Researcher: The starting design is an antibody Fv: VH: QVQLQESGPGLVAPSQSLSITCTVSGFSLTSAYINWVRQPPGKGLEWLGMITPSGIPDYNSALKSRLSISKDNSKSQVFLKMNSLHTDDTARYYCARLSLTKRAYWGQGTTVTVSS VL: DIVLTQSPASLSASVGETVTITCRASGNVFDKFAWYQQKQGKSPQLLVYYADNLADGVPSRFSGSGSGTQYSLKINSLQPDDFGSYYCQHSLDTITFGGGTKLEIK
Its target is a MoaD/ThiS family protein from Eubacteriales: MEITVELKGYLARYAPPGARDGRFGLVIKSGTTVKDVLKQISLAEQYTGLLLINGQKGKKADRLQQGDVVTIFPLVAGG

Folding the sequences together gives this model.
């Protein structure tokens, strides 16, 4: 299945080559969580703040579905 | 006990570079975010950038091409460099431990005047 | 980039009055929002964090409220020590300050 990942702020540096403003597609298997996606792109959890799935607050343990948009904000000045 | 103190050049000519050092005490730079904020005379606060505990900098997008933030954890120092100075860069420059928790810590600030 | 529009830019009020300062964000900042007080010649000091939590040592006459794109700072029973400038701030993905409100005591 395919999802869209949006990395905000300084997290855009973890996007693959060819990403546009930290936004890219990612192919995942059934049962993949946001936490698994973080590992796949080598983004340490300690750098992540607010997490949105389709514009709504989500959790790192949430399982992703076809067409989901995952937005990940950095921790800045107190999280 | 937590303290931050800025040290800068005072007066700098246009087109030159600004270097300011923030010396911290009472905490480790490996556990804190350090932010740089400036305030032109009689004007509001402008965020310049920050550096993470692990040493990743981030910058105000409007100023990013002129800014560099780095640190030396062993010396408890954070460094701000700004290139290609203009007279409108005249401001009081602060380093701060900003937090979305119950406390924030600011230095006293150091005034930098950009004048020929 | 999220822009903060703070109002009013200046305000005069008497001791004992209640005042409200507002801040509008151009997009949802998810309560990653703070208020600062700056007295003349001093560094800014944190008043409110996460939209509605008082920082250490801040009197209970201060309160923050709001969510999404609309946030307010309320100061009940103004004291002479409350005059100065007030700034809103978000920290969603970068940090931005509002333009400030200068509070003058009549």
């Amino acid at each position: 299945m395919e999802i869209t990942v949006e990395l905000k702020g300084y997290l855009a540096r973890y996007a693959p080559p060819g990403a546009r403003d930290g936004r890219f597609g990612l192919v995942i298997k059934s049962g993949t969580t946001v936490k698994d996606v973080l590992k796949q792109i080598s983004l340490a959890e300690q750098y992540t703040g607010l997490l949105l799935i389709n514009g709504q607050k989500g959790k790192k343990a949430d399982r992703l579905q076809q067409g989901d948009v995952v937005t990940i904000f950095p921790l800045v000045a107190g999280g | 006990q937590v303290q931050l103190q800025e040290s800068g050049p005072g007066l700098v000519a246009p087109s030159q570079s600004l270097s300011i050092t923030c010396t911290v005490s009472g905490f480790s730079l490996t556990s804190a975010y350090i932010n740089w904020v400036r305030q032109p005379p009689g004007k509001g606060l402008e965020w310049l950038g920050m550096i993470t505990p692990s040493g990743i900098p981030d910058y105000n997008s409007a100023l990013k091409s002129r800014l560099s933030i780095s640190k030396d954890n062993s010396k408890s120092q954070v460094f701000l460099k700004m290139n290609s100075l203009h007279t409108d860069d005249t401001a009081r420059y602060y380093c701060a431990r900003l937090s979305l928790t119950k406390r924030a810590y600011w230095g006293q600030g150091t005034t930098v005047t950009v004048s020929s | 980039d999220i822009v903060l529009t703070q109002s009013p830019a200046s305000l005069s009020a008497s001791v004992g009055e209640t005042v409200t300062i507002t801040c509008r964000a151009s997009g949802n900042v998810f309560d990653k929002f703070a208020w600062y007080q700056q007295k003349q010649g001093k560094s800014p000091q944190l008043l409110v964090y996460y939209a509605d939590n008082l920082a250490d040592g801040v009197p209970s006459r201060f309160s923050g409220s709001g969510s999404g794109t609309q946030y307010s700072l309320k100061i009940n029973s103004l004291q002479p020590d409350d005059f100065g400038s007030y700034y809103c701030q978000h920290s969603l993905d970068t940090i931005t300050f509002g333009g400030g409100t200068k509070l003058e005591i009549k």
How does the antibody sit?

Modeller: Every structure and effect here is predicted, with no binding measurements involved. Numbering runs sequentially along each chain. Heavy Met50, Thr52, Ile56 and Asp58, in CDR-H2, surround the target's helical Tyr10, while heavy Tyr33 lies against the target's C-terminal loop. The light chain covers target strand residues Leu50, Leu52, Phe73 and Pro74.

Researcher: Heavy Thr52 rests on target Tyr10, and light Lys32, in CDR-L1, grazes target Leu50 and Gly79. Would the antibody bind better or worse after heavy T52L and light K32R?

Modeller: Better, by prediction, so both carry forward. The leucine reaches target Tyr10 and Tyr47, and the arginine settles against target Leu50. Added packing may outweigh the arginine's closeness to positive target Lys57 and the loss of heavy Ser54's hydrogen bond to target Tyr47.

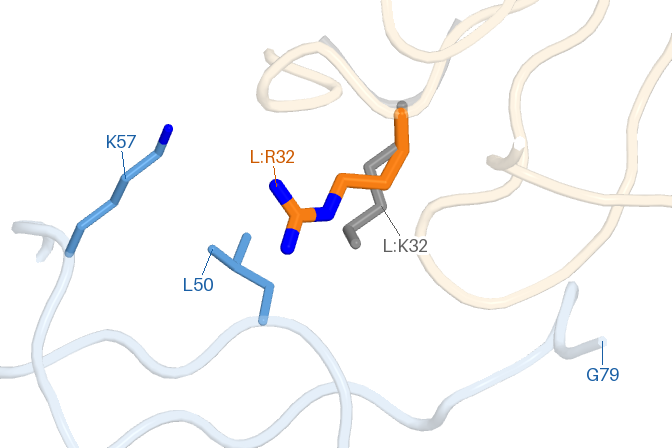
Light K32R, with the old side chain gray, the new one orange, and target Leu50, Lys57 and Gly79 blue. Here and below, any dashes link polar atoms that lie close in one sampled model; the text counts only contacts that most of the models share.

Researcher: Heavy Ser54 now only brushes target Tyr47, and heavy Pro57 has no steady contact. Would one anticipate weaker binding with heavy S54D and P57T?

Modeller: No, one would anticipate better binding, and this becomes the best design so far. The aspartate packs against target Tyr47 and hydrogen-bonds to it, while the threonine skims target Tyr10. A carboxylate suits a tyrosine hydroxyl, though removing proline may also help.

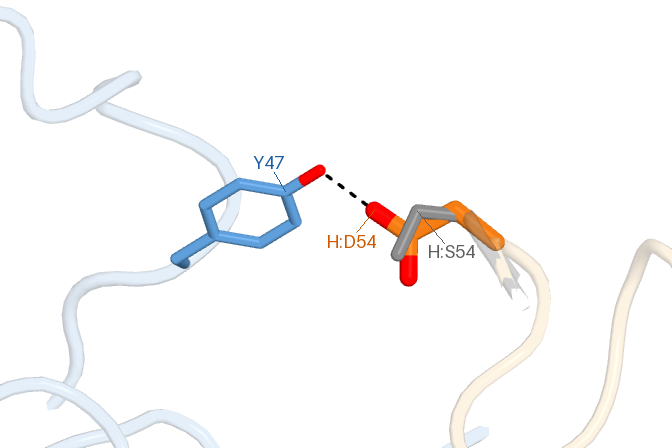
Heavy S54D beside target Tyr47.

Researcher: Heavy Leu52 touches target Tyr10, and heavy Leu100, in CDR-H3, touches target Ala77. Is a mutant with heavy L52Y and L100M expected to keep, gain or lose binding?

Modeller: Likely to lose a great deal. Both new residues keep those partners, but heavy Met50 leaves target Tyr10. The bulky new ring may crowd that cluster.

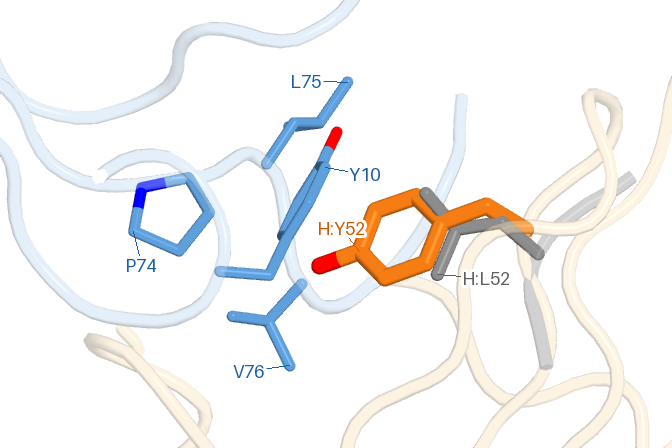
Heavy L52Y with target Tyr10, Pro74, Leu75 and Val76.

Researcher: Heavy Asp58 meets target Tyr10, and light Asp93, in CDR-L3, meets target Phe73 and Pro74. Sort heavy D58E with light D93P: stronger binder, weaker binder or no change.

Modeller: Weaker binder, as modelled. The longer glutamate hardly reaches target Tyr10, and the proline trades target Phe73 for Gly9. Looser contact with both rings may be responsible.

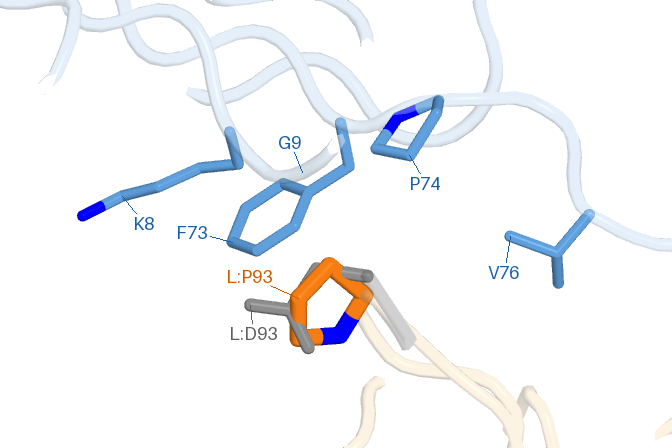
Light D93P with target Gly9, Phe73 and Pro74.

Researcher: Heavy Leu98 and Thr101 make no lasting target contact. Do heavy L98I and T101V make a better or worse binder?

Modeller: Neither; predicted binding stays comparable. The isoleucine just grazes target Ala77 and Gly78, and the valine finds no steady partner, so they probably add little. Neither is kept.

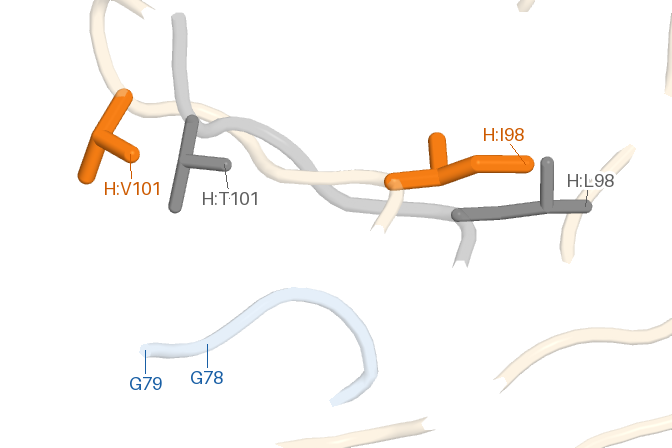
Heavy L98I and T101V with target Gly78 and Gly79.

Researcher: Suppose someone swaps in heavy L100M, against target Ala77, and light D93N, against target Phe73 and Pro74. Is that an upgrade?

Modeller: No, more of a wash in the predictions, and neither carries forward. The contacts persist, so light position 93 seems not to need a charge. Tolerance of heavy L100M also points to L52Y as the earlier problem.

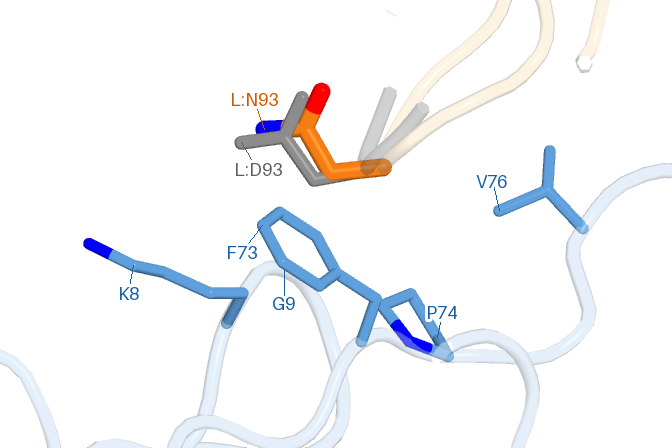
Light D93N with target Phe73 and Pro74.

Researcher: Heavy Tyr33 lies on target Leu75, Val76 and Gly78, hydrogen-bonding to that leucine's backbone. Light Arg32 contacts target Leu50. Is binding better or worse after heavy Y33R and light R32G?

Modeller: Far worse, the prediction suggests. The mutant cannot be placed reliably on the target, so its contacts are unknown. Losing the ring and the light-chain packing together is a plausible cause.

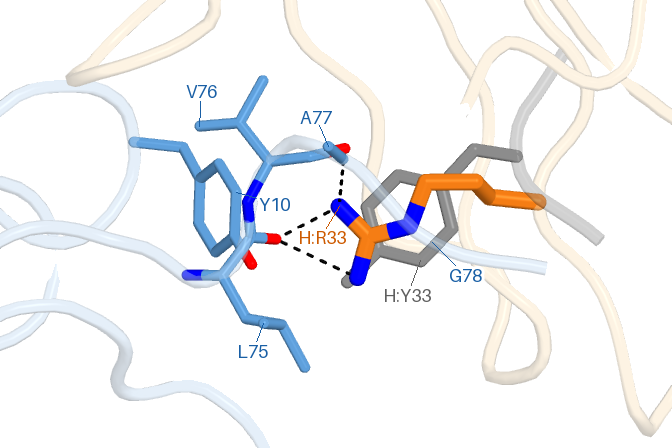
Heavy Y33R with target Leu75, Val76 and Gly78.

Researcher: Would one anticipate weaker binding from heavy L100R and light R32Q, which replace the residues on target Ala77 and Leu50?

Modeller: No, comparable binding is anticipated, and the best design so far stands. The new arginine keeps target Ala77, while the glutamine has no stable contact. Lost packing may be offset by less repulsion from target Lys57, or by the heavy mutation.

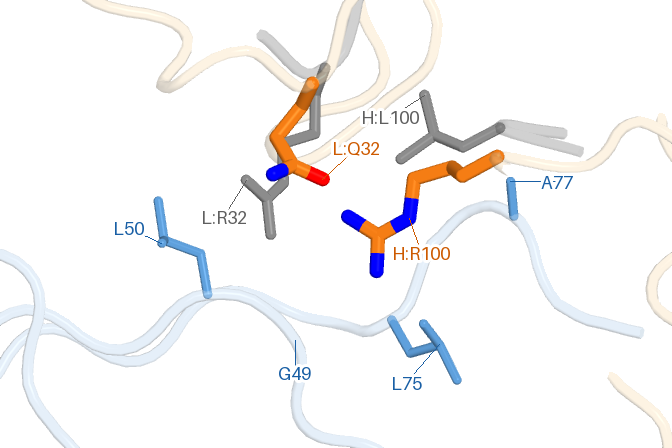
Heavy L100R and light R32Q with target Leu50 and Ala77.

Researcher: Heavy Ser31 brushes target Gly79, and light Phe30 spans target Leu50, Leu52 and Lys57. Should heavy S31D with light F30L keep, gain or lose binding?

Modeller: It is expected to lose heavily. The aspartate has no steady partner, and the leucine holds both target leucines but misses Lys57. A smaller side chain may cover this hydrophobic patch poorly.

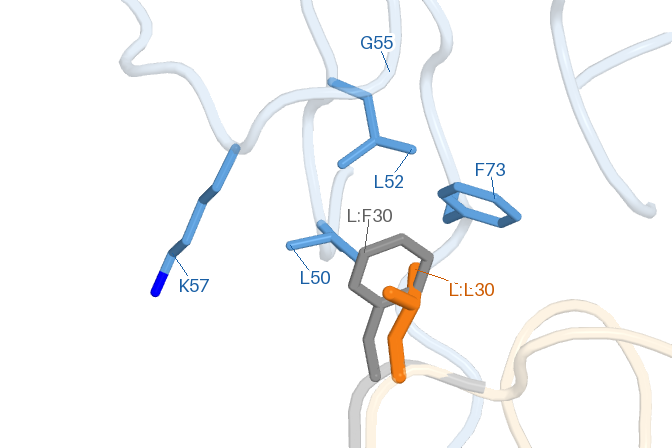
Light F30L with target Leu50, Leu52 and Lys57.

Researcher: Heavy Asp54 hydrogen-bonds to target Tyr47, and heavy Asp58 leans on target Tyr10. Where do heavy D54T and D58N fall: stronger, weaker or unchanged?

Modeller: A much weaker predicted binder. Both tyrosines stay in contact, but the hydrogen bond disappears. That may matter, as may removing two negative charges.

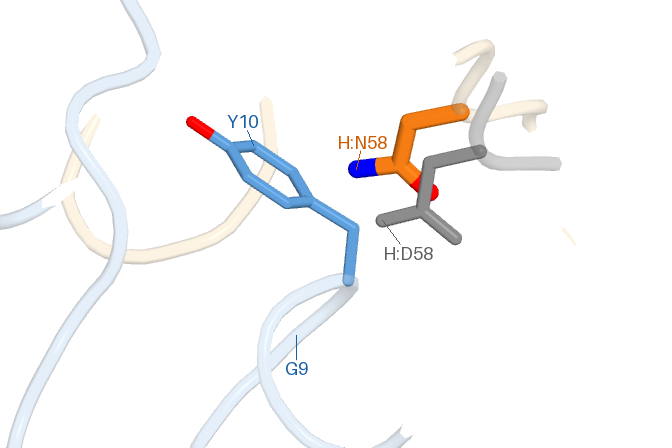
Heavy D58N with target Gly9 and Tyr10.

Researcher: Does heavy D58N, on target Tyr10, make a better or worse binder alongside heavy L98G, where the leucine has no regular partner?

Modeller: A worse binder, as computed. The asparagine keeps target Tyr10, but heavy Met50 loses it, and the glycine skims target Gly78. Aspartate may fit position 58 best, though glycine could also loosen CDR-H3.

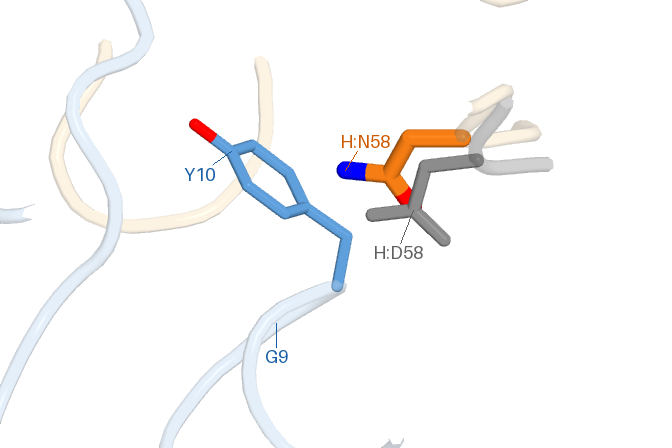
Heavy D58N beside target Gly9 and Tyr10.

Researcher: Suppose heavy D58K replaces that aspartate on target Tyr10, and light F30Q replaces the ring on target Leu50, Leu52 and Lys57. An upgrade?

Modeller: No, a large predicted downgrade, with no trustworthy binding arrangement. I can only infer that reversing the charge, offering leucines a polar partner, or both, is costly.

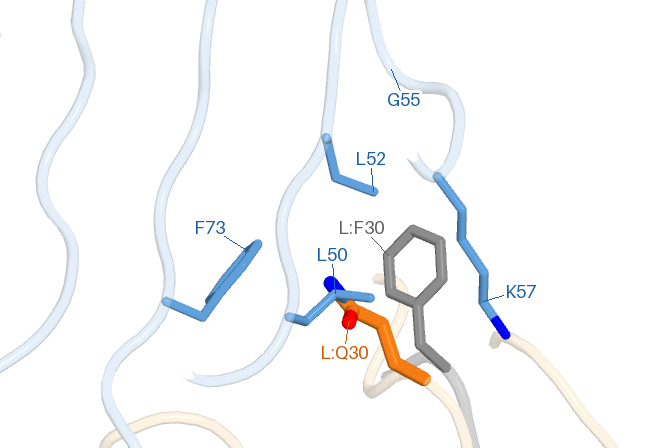
Light F30Q, overlaid on the earlier design's pose, with target Leu50, Leu52 and Lys57.

Researcher: Heavy Arg97 scarcely meets target Gly79, while light Phe30 covers that leucine patch. Better or worse after heavy R97Y and light F30L?

Modeller: Much worse, by prediction. The tyrosine grazes target Gly78, and the leucine shifts to target Leu50 and Phe73. Light Asp93 loses target Phe73, and heavy Ile56 loses target Tyr10, although heavy Thr57 gains a backbone hydrogen bond to target Arg13. Repeated losses implicate light position 30, without isolating it.

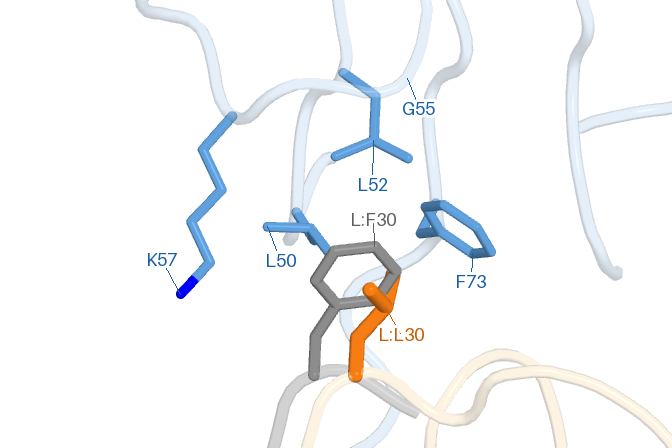
Light F30L with target Leu50, Leu52 and Phe73.

Researcher: Heavy Tyr33 holds target Leu75, Val76 and Gly78, and light Asp93 touches target Phe73 and Pro74. Would one anticipate weaker binding from heavy Y33K with light D93E?

Modeller: Yes, weaker binding is anticipated. The lysine hydrogen-bonds to target Gly78's backbone but loses the ring's packing, probably a poor exchange. The glutamate contacts target Lys8 and Phe73, giving up Pro74.

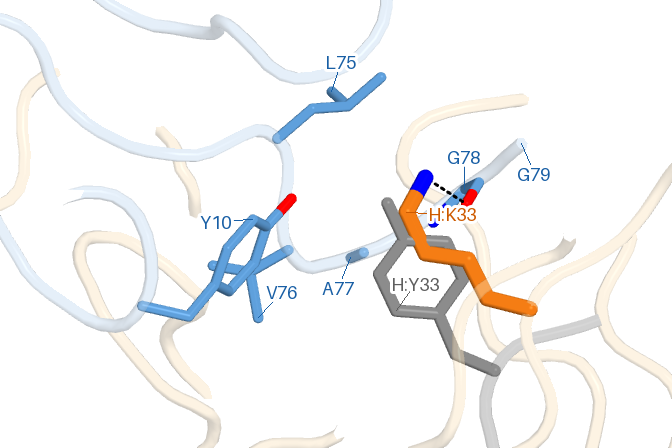
Heavy Y33K with target Leu75, Val76 and Gly78.

Researcher: Heavy Asp54 hydrogen-bonds to target Tyr47, and heavy Leu100 rests on target Ala77. Are heavy D54N and L100E expected to keep, gain or lose binding?

Modeller: Likely to keep it, so the best design so far stands. The asparagine preserves the hydrogen bond, which suggests that bond matters more than the charge. The glutamate only skims target Ala77, and light Arg32 no longer sits close to target Lys57.

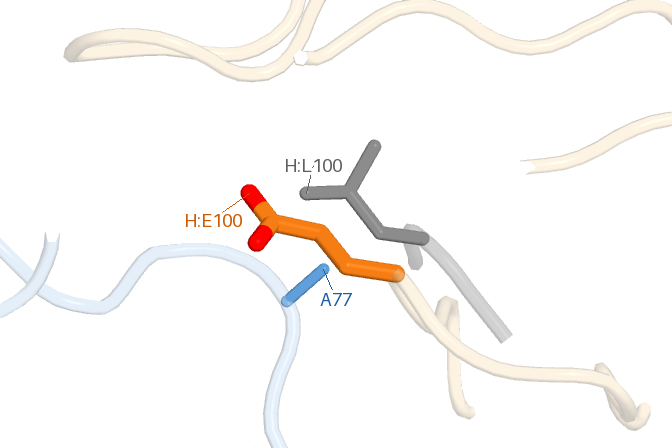
Heavy L100E beside target Ala77.

Researcher: Heavy Tyr33 lies on target Leu75, Val76 and Gly78, and light Arg32 on target Leu50. Sort heavy Y33K with light R32Q: stronger, weaker or no change.

Modeller: A far weaker binder, as modelled. The lysine touches target Leu75 and Val76 and hydrogen-bonds to the backbone of Ala77 and Gly78, while the glutamine loses steady contact. Backbone bonds seem not to replace a ring, but the contacts don't explain so large a drop.

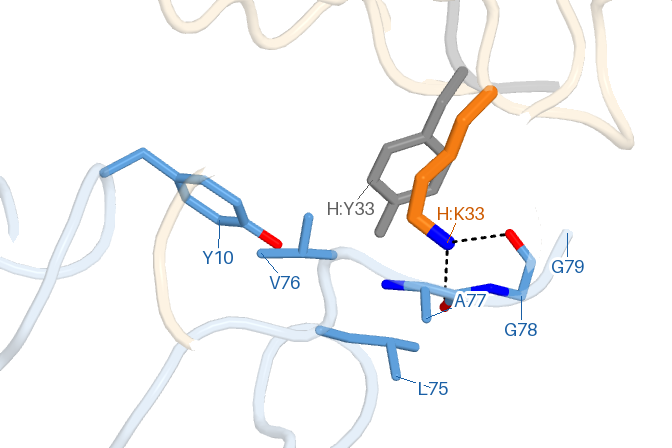
Heavy Y33K with target Leu75, Val76, Ala77 and Gly78.

Researcher: Heavy Tyr33 covers that loop and hydrogen-bonds to target Leu75's backbone, while heavy Leu100 meets target Ala77. Do heavy Y33F and L100R make a better or worse binder?

Modeller: A better predicted binder, and both are kept. The phenylalanine gives up the hydrogen bond but packs along target Leu75, Val76, Ala77 and Gly78, and the arginine retains Ala77. A nonpolar ring plausibly suits this nonpolar stretch, though neither mutation appears alone.

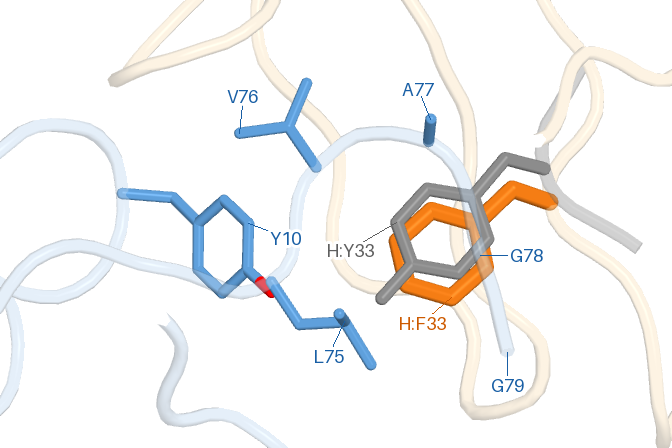
Heavy Y33F with target Leu75, Val76, Ala77 and Gly78.

Researcher: Which design is best overall?

Modeller: That mutant, carrying heavy Y33F, T52L, S54D, P57T and L100R with light K32R. It is predicted to bind far better than the start, with moderate confidence in its interface. Its sequence is: VH: QVQLQESGPGLVAPSQSLSITCTVSGFSLTSAFINWVRQPPGKGLEWLGMILPDGITDYNSALKSRLSISKDNSKSQVFLKMNSLHTDDTARYYCARLSRTKRAYWGQGTTVTVSS VL: DIVLTQSPASLSASVGETVTITCRASGNVFDRFAWYQQKQGKSPQLLVYYADNLADGVPSRFSGSGSGTQYSLKINSLQPDDFGSYYCQHSLDTITFGGGTKLEIK

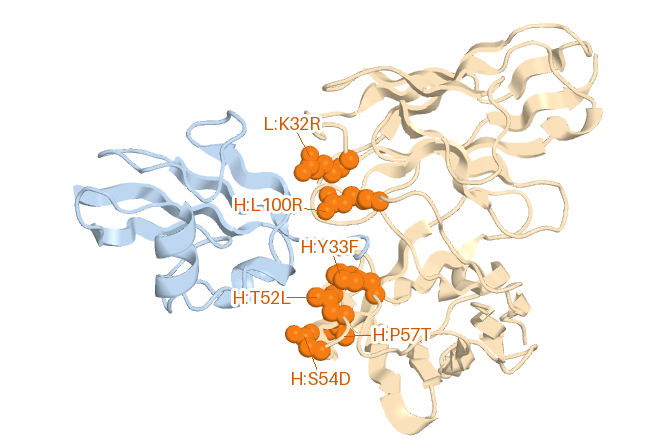
The whole final complex, with the target pale blue, the antibody pale orange and the changed side chains as orange spheres.

Researcher: What does this target want from a binder?

Modeller: The predictions favor aromatic rings at heavy 33, on the target's C-terminal loop, and light 30, on target Leu50 and Leu52. Around target Tyr10 they favor aliphatic heavy Met50, Leu52 and Ile56 alongside Asp58, with aspartate or asparagine at heavy 54 to hydrogen-bond to target Tyr47. Either also suits light 93, against target Phe73 and Pro74, while heavy 100 tolerates varied side chains. Because mutations come in pairs, individual blame is uncertain, but the predictions argue against a bulky ring at heavy 52, positive charge at heavy 33, and replacing heavy Asp58 or light Phe30.